Interviewer: How does a nanobody grip a helical surface where greasy side chains lie among acids and bases? It has to cover the nonpolar patch without burying unpaired charges. The target is an adenylyltransferase SoFic-like C-terminal domain-containing protein from Alphaproteobacteria.

Target sequence: MNAGEASVATEARGVAQTAKDTLALIEGMRVLMADYKQRIRADHPKGYSQDLLNELFRHPYTRIKYVEQELGVSRPTATKYLDTLAAAGFLDKQRIGRNNYYMNQRLVALFVDGAA

Starting nanobody: EVQLVESGGGVVQPGGSLRLSCAASGFSFRLQSMYWYRQAAGIERELIASIISEKFPYYVKSVKGRFTISRDNSENTMYLQMNSLRAEDTGLYYCAKIRLDDGDPDFDNNDYLYYWGQGTLVTVSS

Folding the sequences together gives this model.
Amino acid sequence: MNAGEASVATEARGVAQTAKDTLALIEGMRVLMADYKQRIRADHPKGYSQDLLNELFRHPYTRIKYVEQELGVSRPTATKYLDTLAAAGFLDKQRIGRNNYYMNQRLVALFVDGAA
Amino acid sequence: EVQLVESGGGVVQPGGSLRLSCAASGFSFRLQSMYWYRQAAGIERELIASIISEKFPYYVKSVKGRFTISRDNSENTMYLQMNSLRAEDTGLYYCAKIRLDDGDPDFDNNDYLYYWGQGTLVTVSS
């Protein structure tokens, strides 16, 4: 095998490994979403909806305003939903400036571990 | 081929401790949520703990504070440290991983699909 063929084989192997890592990350994210769905429906059924679950996984964070918009609920209802999930450990509520952000720290952890 | 093999079960007196292990192979272990379930006689399997990465455990109320779930991603192994064991902790303990069905991603519709180990028996008796 000459140096050109060895270089091509190395590059092809690198691309294959990156694709495998990406697929594994996507699977991990889908599994995490399924886990949240199961546990939120079981423990907090009054606040659960598929729209809420989708919003929790749209970005690594959400806001009360986003839940209002995506679920079509009032601000007090959206706040109650998110504060309930934060108290249960699904989200980490942080105040940045005048706004409350609800971080999906387990989803962040997948991104961090997937980058390794 | 996904494989999950539990070990570490045994007989222990109330108040005692056991450490269970789950050796995993056939998938990318470090990126998967992993689960411990248990099944007492005549009862459906119940979730008791789960873990994603090495940092984010979850526990049901009945075991929180007594059980510790952990994982060693370099060894593809998950653990359950069980302390302050009670008679109601007796049962068959299973390691589990969610099996995704691409034709039905809705995981809440009845029978979730899992890969299961064979189980390891824990008996707490005086």
């Amino acid at each position: 095998m000459n140096a050109g063929e060895a270089s091509v084989a190395t590059e092809a192997r690198g691309v294959a490994q990156t694709a495998k890592d990406t697929l594994a990350l996507i699977e991990g994210m889908r599994v995490l979403m399924a886990d949240y769905k199961q546990r939120i429906r079981a423990d907090h059924p009054k606040g659960y909806s598929q729209d809420l679950l989708n919003e929790l996984f749209r970005h690594p964070y959400t806001r009360i305003k986003y839940v209002e918009q995506e679920l079509g609920v009032s601000r007090p209802t959206a706040t109650k939903y998110l504060d309930t999930l934060a108290a249960a450990g699904f989200l980490d509520k942080q105040r940045i400036g005048r706004n409350n952000y609800y971080m999906n720290q387990r989803l962040v952890a997948l991104f961090v571990d997937g980058a390794a | 081929e996904v494989q999950l093999v539990e070990s570490g079960g045994g007989v222990v007196q109330p108040g005692g401790s056991l450490r269970l292990s789950c050796a995993a192979s056939g998938f990318s272990f470090r990126l998967q949520s992993m689960y411990w379930y248990r099944q007492a006689a005549g009862i459906e399997r119940e979730l008791i703990a789960s873990i994603i990465s090495e940092k984010f455990p979850y526990y049901v109320k009945s075991v929180k504070g007594r059980f510790t779930i952990s994982r060693d991603n370099s060894e593809n192994t998950m653990y359950l440290q069980m302390n302050s064991l009670r008679a109601e902790d007796t049962g068959l303990y299973y390691c589990a991983k969610i099996r995704l069905d691409d034709g039905d991603p809705d995981f809440d519709n009845n029978d979730y699909l899992y890969y299961w180990g064979q189980g390891t028996l824990v008996t707490v008796s005086s």

Designer: Every structure here is computed, and every outcome comes from comparing predicted interfaces, not from measurement. Each variant is made from the best design so far, the parent sequence. Residues belong to the binder unless I call them the target's.

Interviewer: What does Tyr35→Asn/Ser53→Ile/Phe107→Gln/Tyr112→Ser do?

Designer: It is predicted to diminish binding. In the parent sequence, Tyr35 hydrogen-bonds to target Asp35 and Tyr112 rests against target Gln38, while Ser53 and Phe107 only graze the surface. The variant cannot be placed reliably. Losing three aromatic rings may cost packing, but no edit can be singled out.

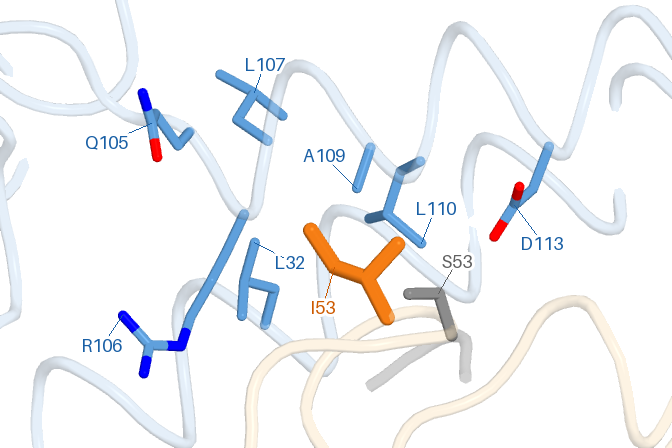
Ser53→Ile is overlaid on the parent pose, with the old side chain gray, the new one orange and target residues, including Ala109 and Asp113, blue. The close-ups each come from a single predicted structure, whose polar contacts are dashed; only those that persist from model to model count as bonds in the text.

Interviewer: And Ser33→Val/Ser53→Ile/Tyr58→Glu/Tyr112→Asn?

Designer: This is predicted to boost binding greatly, and it becomes the parent sequence. In CDR1, Ser33 hardly reaches target Val31 and Leu32, whereas valine nestles against both, a natural hydrophobic match. In CDR2, Ile53 meets target Ala109, and Glu58 replaces packing against target Arg39 with salt bridges to target Arg39 and Arg106. Position 112 gives up its packing on target Gln38. The four edits share the credit.

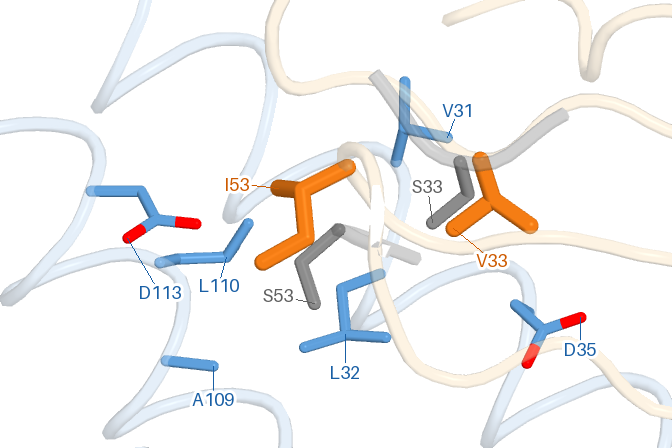
Ser33→Val and Ser53→Ile appear with target Val31, Leu32, Ala109 and Asp113.

Interviewer: What about Val33→Gly/Tyr35→Arg/Ile52→Phe/Glu58→Asp?

Designer: Predicted binding is essentially unchanged, so the parent sequence stays. Gly33 loses the valine's packing, but Arg35 pairs with target Asp35 and hydrogen-bonds to target Gln38. Phe52 adds contact with target Leu110, and Asp58 keeps both salt bridges. Gains and losses may cancel.

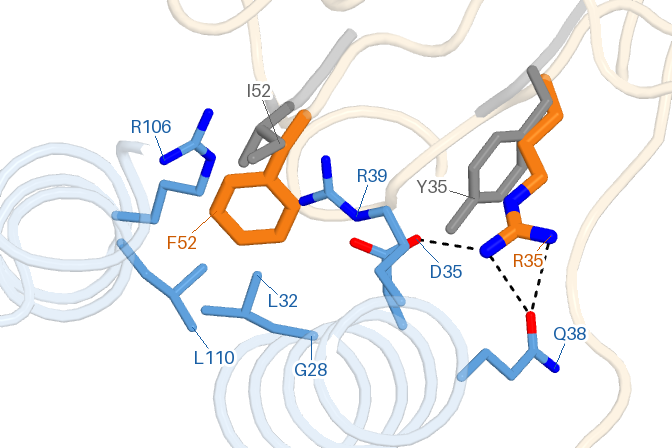
Ile52→Phe and Tyr35→Arg appear with target Asp35, Gln38, Arg106 and Leu110.

Interviewer: How does Leu31→Thr/Lys55→His/Phe107→Arg/Tyr114→Asn fare?

Designer: It is predicted to diminish binding sharply, with no dependable pose. Leu31 normally sits among target Ala24, Leu25, Leu110 and Gly114, a nonpolar nook that the smaller, more polar threonine probably fills poorly. The salt bridge from Lys55 to target Asp113 and the hydrogen bond from Tyr114 to target Gln38 are also at stake.

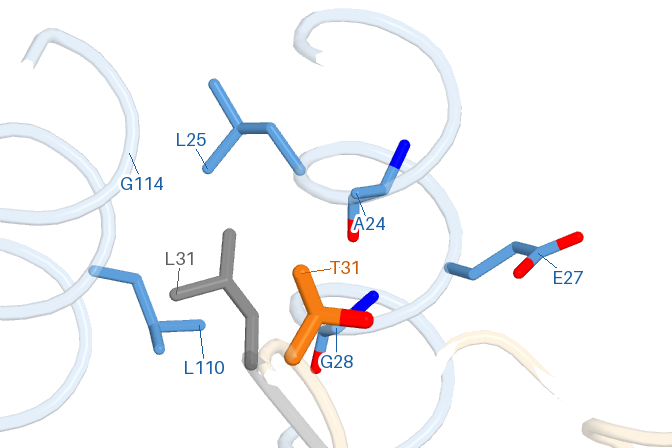
Leu31→Thr is overlaid on the parent pose beside target Ala24, Leu25, Leu110 and Gly114.

Interviewer: And Ser50→Asp/Ile53→Asn?

Designer: The pair is predicted to diminish binding. Position 50 exchanges a hydrogen bond to target Arg39 for a salt bridge with target Arg106. Asn53 hydrogen-bonds to the backbone of target Ala109, where isoleucine offers packing. Meanwhile Ser28, Val33 and Phe56 each lose some packing, which the new polar contacts may not repay, since polar groups must shed water to pair up.

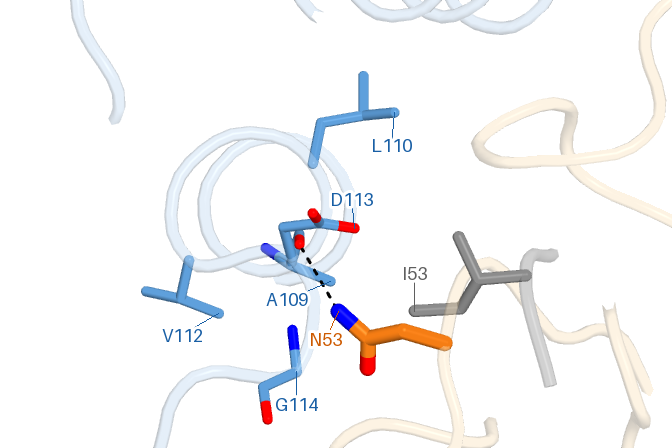
Ile53→Asn is shown with target Ala109, Leu110 and Asp113.

Interviewer: What happens with Arg30→Ile/Gln32→His/Ile98→Glu/Asp101→Glu?

Designer: Predicted binding diminishes steeply, and the pose is uncertain. Ile98, in CDR3, lies against target Val31, Ala34 and Asp35, so glutamate would bring a charge to nonpolar surface beside another acid. Removing Arg30 also forfeits its salt bridge with target Asp21. Either could matter, as could the other two edits.

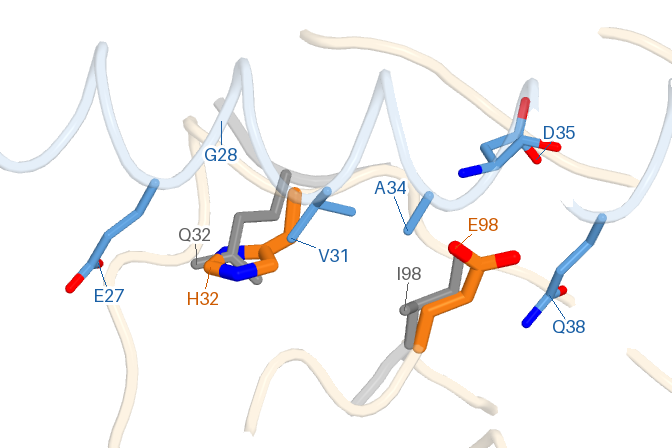
Ile98→Glu and Gln32→His are overlaid on the parent pose near target Glu27, Val31, Ala34 and Asp35.

Interviewer: And Glu58→Tyr/Ile98→Arg?

Designer: This too is predicted to diminish binding greatly. Tyr58 cannot keep the salt bridges to target Arg39 and Arg106, and Arg98 puts a long, charged chain where compact isoleucine fits. Without a trustworthy pose I can only infer, but position 98 may dislike either charge.

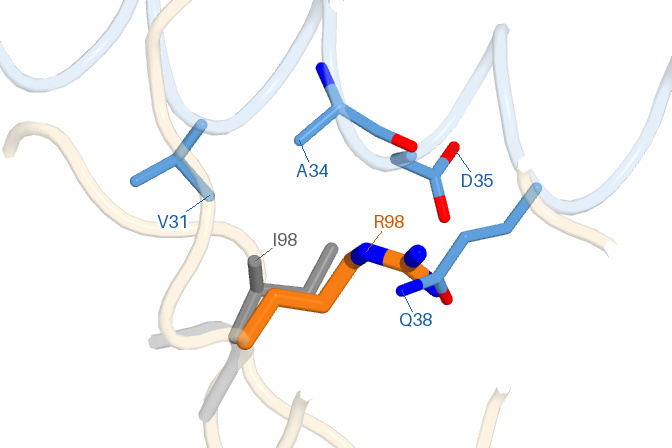
Ile98→Arg is overlaid on the parent pose near target Val31, Ala34, Asp35 and Gln38.

Interviewer: What does Arg30→Asn/Leu31→Ser/Val33→Leu/Leu113→Ser do?

Designer: It is predicted to diminish binding. Asn30 loses the arginine's links to target Asp21 and Asp113. Ser31 offers a hydrogen bond to the backbone of target Gly114 in place of leucine's broad packing. Leu33 leans on target Asp35 instead of target Val31 and Leu32, and Ser113 only brushes the surface. A looser CDR1 fit is a plausible cause.

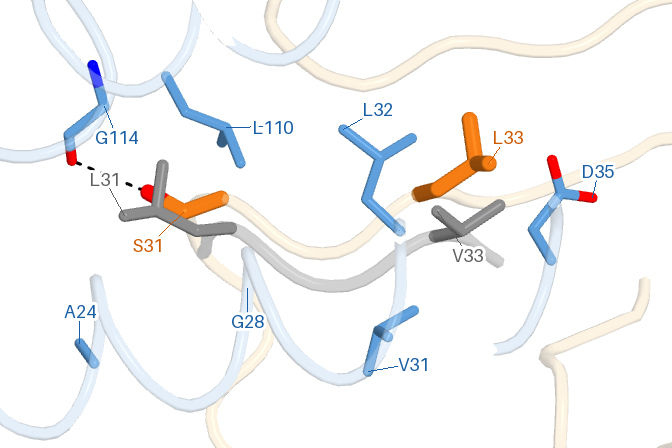
Leu31→Ser and Val33→Leu appear with target Ala24, Val31, Leu32, Asp35 and Gly114.

Interviewer: How about Ser28→Thr/Ile98→Tyr?

Designer: Binding is predicted to diminish markedly, and no convincing pose emerges. Ser28 sits against target Ala24, and Ile98 against the helix carrying target Val31 and Ala34. Both edits add bulk at existing contacts, which may disturb the fit.

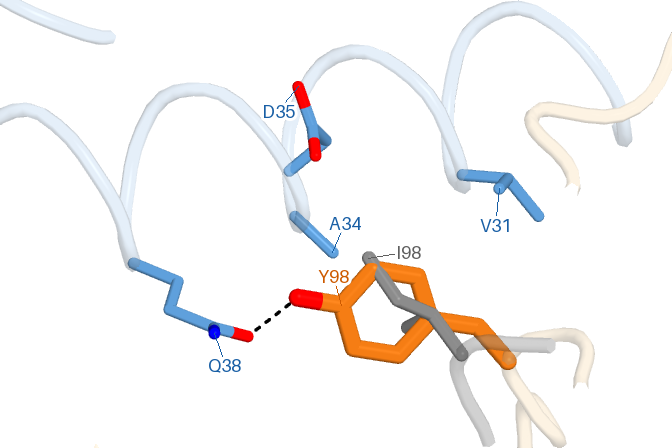
Ile98→Tyr is shown with target Val31, Ala34, Asp35 and Gln38.

Interviewer: And Glu58→Gln/Ile98→Asn?

Designer: These are predicted to diminish binding severely, again leaving the pose unresolved. Glutamine removes the charge facing the target arginines. Asparagine is near isoleucine in size but polar, which suggests that hydrophobic character matters at 98, although the two effects cannot be separated.

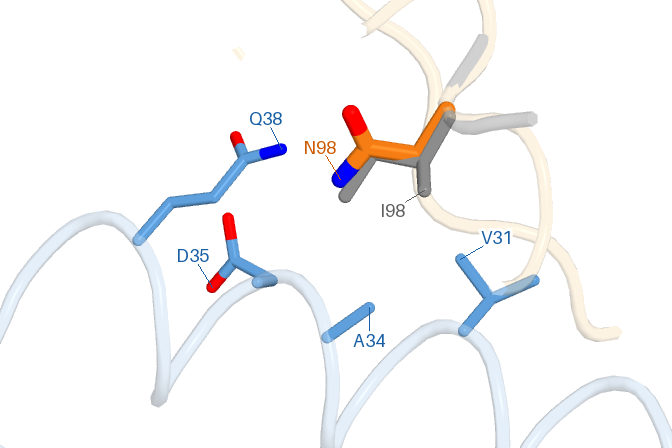
Ile98→Asn is overlaid on the parent pose beside target Val31, Ala34 and Asp35.

Interviewer: What about Ile53→Gly/Ile98→Tyr?

Designer: Predicted binding is greatly diminished, with no reliable placement. Glycine removes the side chain that meets target Ala109 and may loosen CDR2. Tyr98 now fares badly with two different partners, which casts suspicion on it without isolating it.

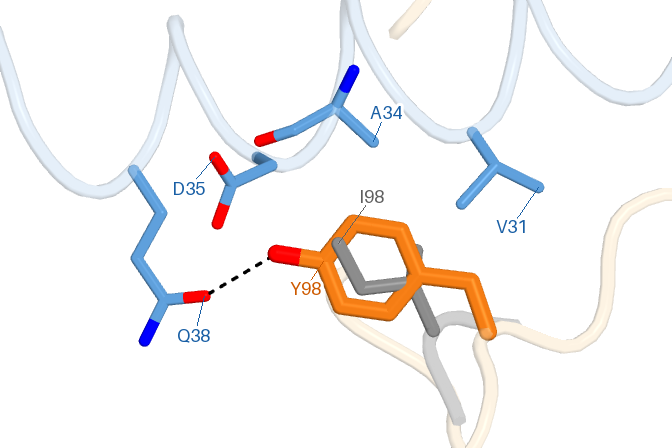
Ile98→Tyr appears beside target Val31, Ala34, Asp35 and Gln38.

Interviewer: And Ser28→Asp/Asp108→Glu?

Designer: This variant is predicted to diminish binding. Asp28 only skims target Lys20 and Ala24, losing serine's closer fit, and neither acid at 108 holds a steady contact. Arg30, Gln32 and Asp101 also lose contacts, so the loops may shift a little.

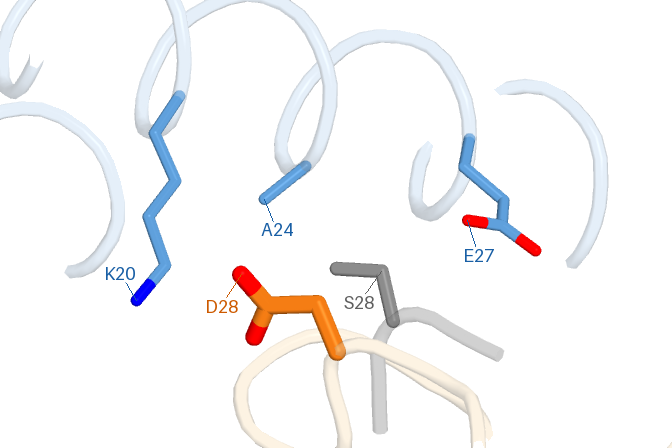
Ser28→Asp is shown with target Lys20, Ala24 and Glu27.

Interviewer: What does Ile53→Ser/Glu58→Tyr do?

Designer: It is predicted to boost binding and becomes the parent sequence. Ser53 trades packing against target Ala109 for a hydrogen bond to target Asp113. Tyr58 lies against target Arg39, so the glutamate's salt bridges appear dispensable, and Ile52 and Phe56 gain packing. Both edits restore starting residues, which leaves Ser33→Val/Tyr112→Asn jointly responsible for the advantage over the start.

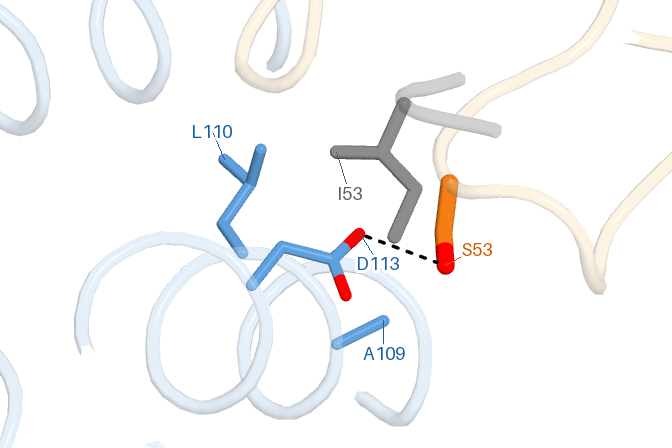
Ile53→Ser is shown with target Ala109, Leu110 and Asp113.

Interviewer: How does Val33→Pro/Asp108→Ser fare?

Designer: It is predicted to diminish binding drastically, and no pose is credible. Val33 covers target Val31 and Leu32. Proline is nonpolar too, but it constrains the backbone and lacks an amide hydrogen, so it may distort CDR1. Asp108 only brushes target Arg41, though losing its charge could contribute.

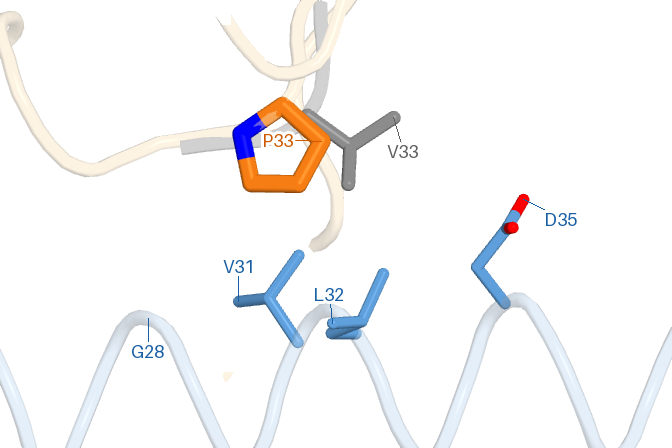
Val33→Pro appears with target Gly28, Val31, Leu32 and Asp35.

Interviewer: And Ile52→Leu/Asn110→Leu?

Designer: Together they are predicted to boost binding, and both carry forward. Leu52 contacts target Arg106 and Leu110 just as isoleucine does, while binder position 110 goes from grazing target Arg41 to grazing target Gln38. Those contacts hardly explain the gain. It may be indirect: Phe107 now packs against target Gln38 and Asp108 forms a salt bridge with target Arg41, although some hydrogen bonds disappear, including that of Ser53.

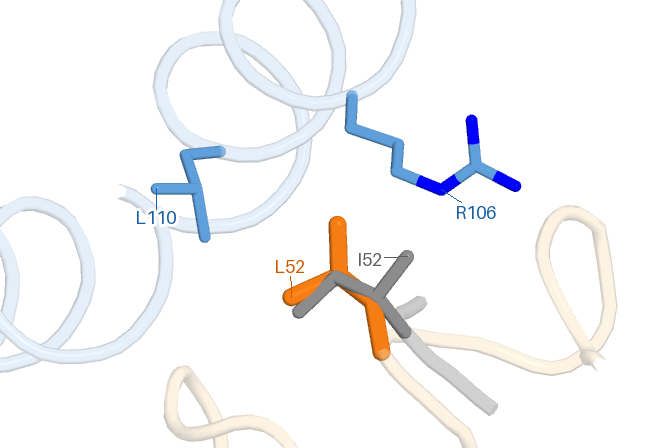
Ile52→Leu is shown with target Arg106 and Leu110.

Interviewer: What about Phe56→Tyr/Ile98→Tyr?

Designer: That is predicted to diminish binding, so the parent sequence stays. Here Tyr98 is accommodated, keeping isoleucine's partners, reaching target Asp35 and hydrogen-bonding to target Gln38 and the backbone of target Ala34. But Tyr56 loses phenylalanine's contact with target Ala109, and the Asp108 salt bridge breaks. Extra contacts at one position need not improve the whole interface.

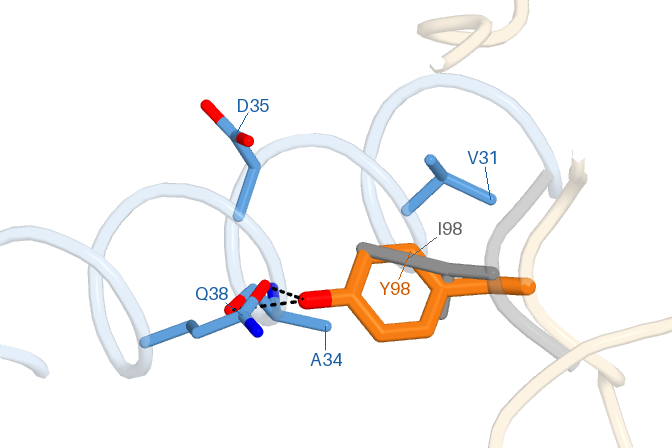
Ile98→Tyr is drawn with target Val31, Ala34, Asp35 and Gln38.

Interviewer: Which design ranks highest overall?

Designer: The one carrying Ser33→Val/Ile52→Leu/Asn110→Leu/Tyr112→Asn, which is predicted to bind far better than the start.

Its sequence: EVQLVESGGGVVQPGGSLRLSCAASGFSFRLQVMYWYRQAAGIERELIASILSEKFPYYVKSVKGRFTISRDNSENTMYLQMNSLRAEDTGLYYCAKIRLDDGDPDFDNLDNLYYWGQGTLVTVSS

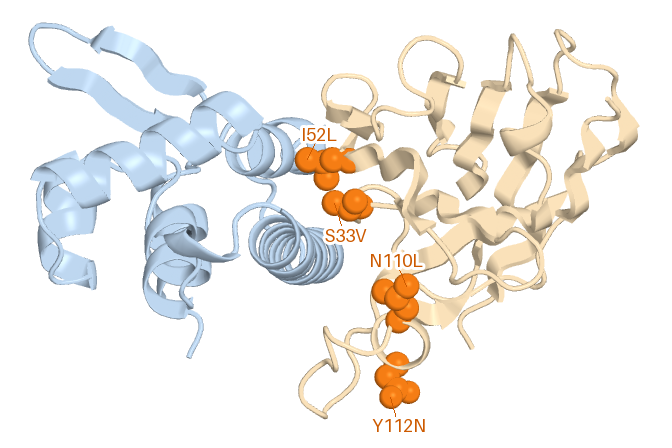
The whole final complex shows the target in pale blue, the binder in pale orange and the side chains that differ from the start as orange spheres.

Interviewer: So what does this target want from a binder?

Designer: The predictions favor an aliphatic core: Leu31 in the nook by target Ala24 and Leu25, Val33 over target Val31 and Leu32, Leu52 against target Leu110, and Ile98 and Leu100 around target Val31. Aromatic rings surround it, with Tyr35 on target Asp35, Phe56 on target Arg106 and Ala109, Tyr58 on target Arg39 and Phe107 on target Lys37 and Gln38. Charge pairs complete the interface, Arg30 with target Asp21 and Asp108 with target Arg41.

They disfavor variants with small polar residues at 31, proline or leucine at 33, and charged, polar or aromatic replacements for Ile98. Those edits all come with others, so the warnings are inferences. In general, the predictions favor preserving snug nonpolar packing over adding hydrogen bonds or salt bridges at its expense.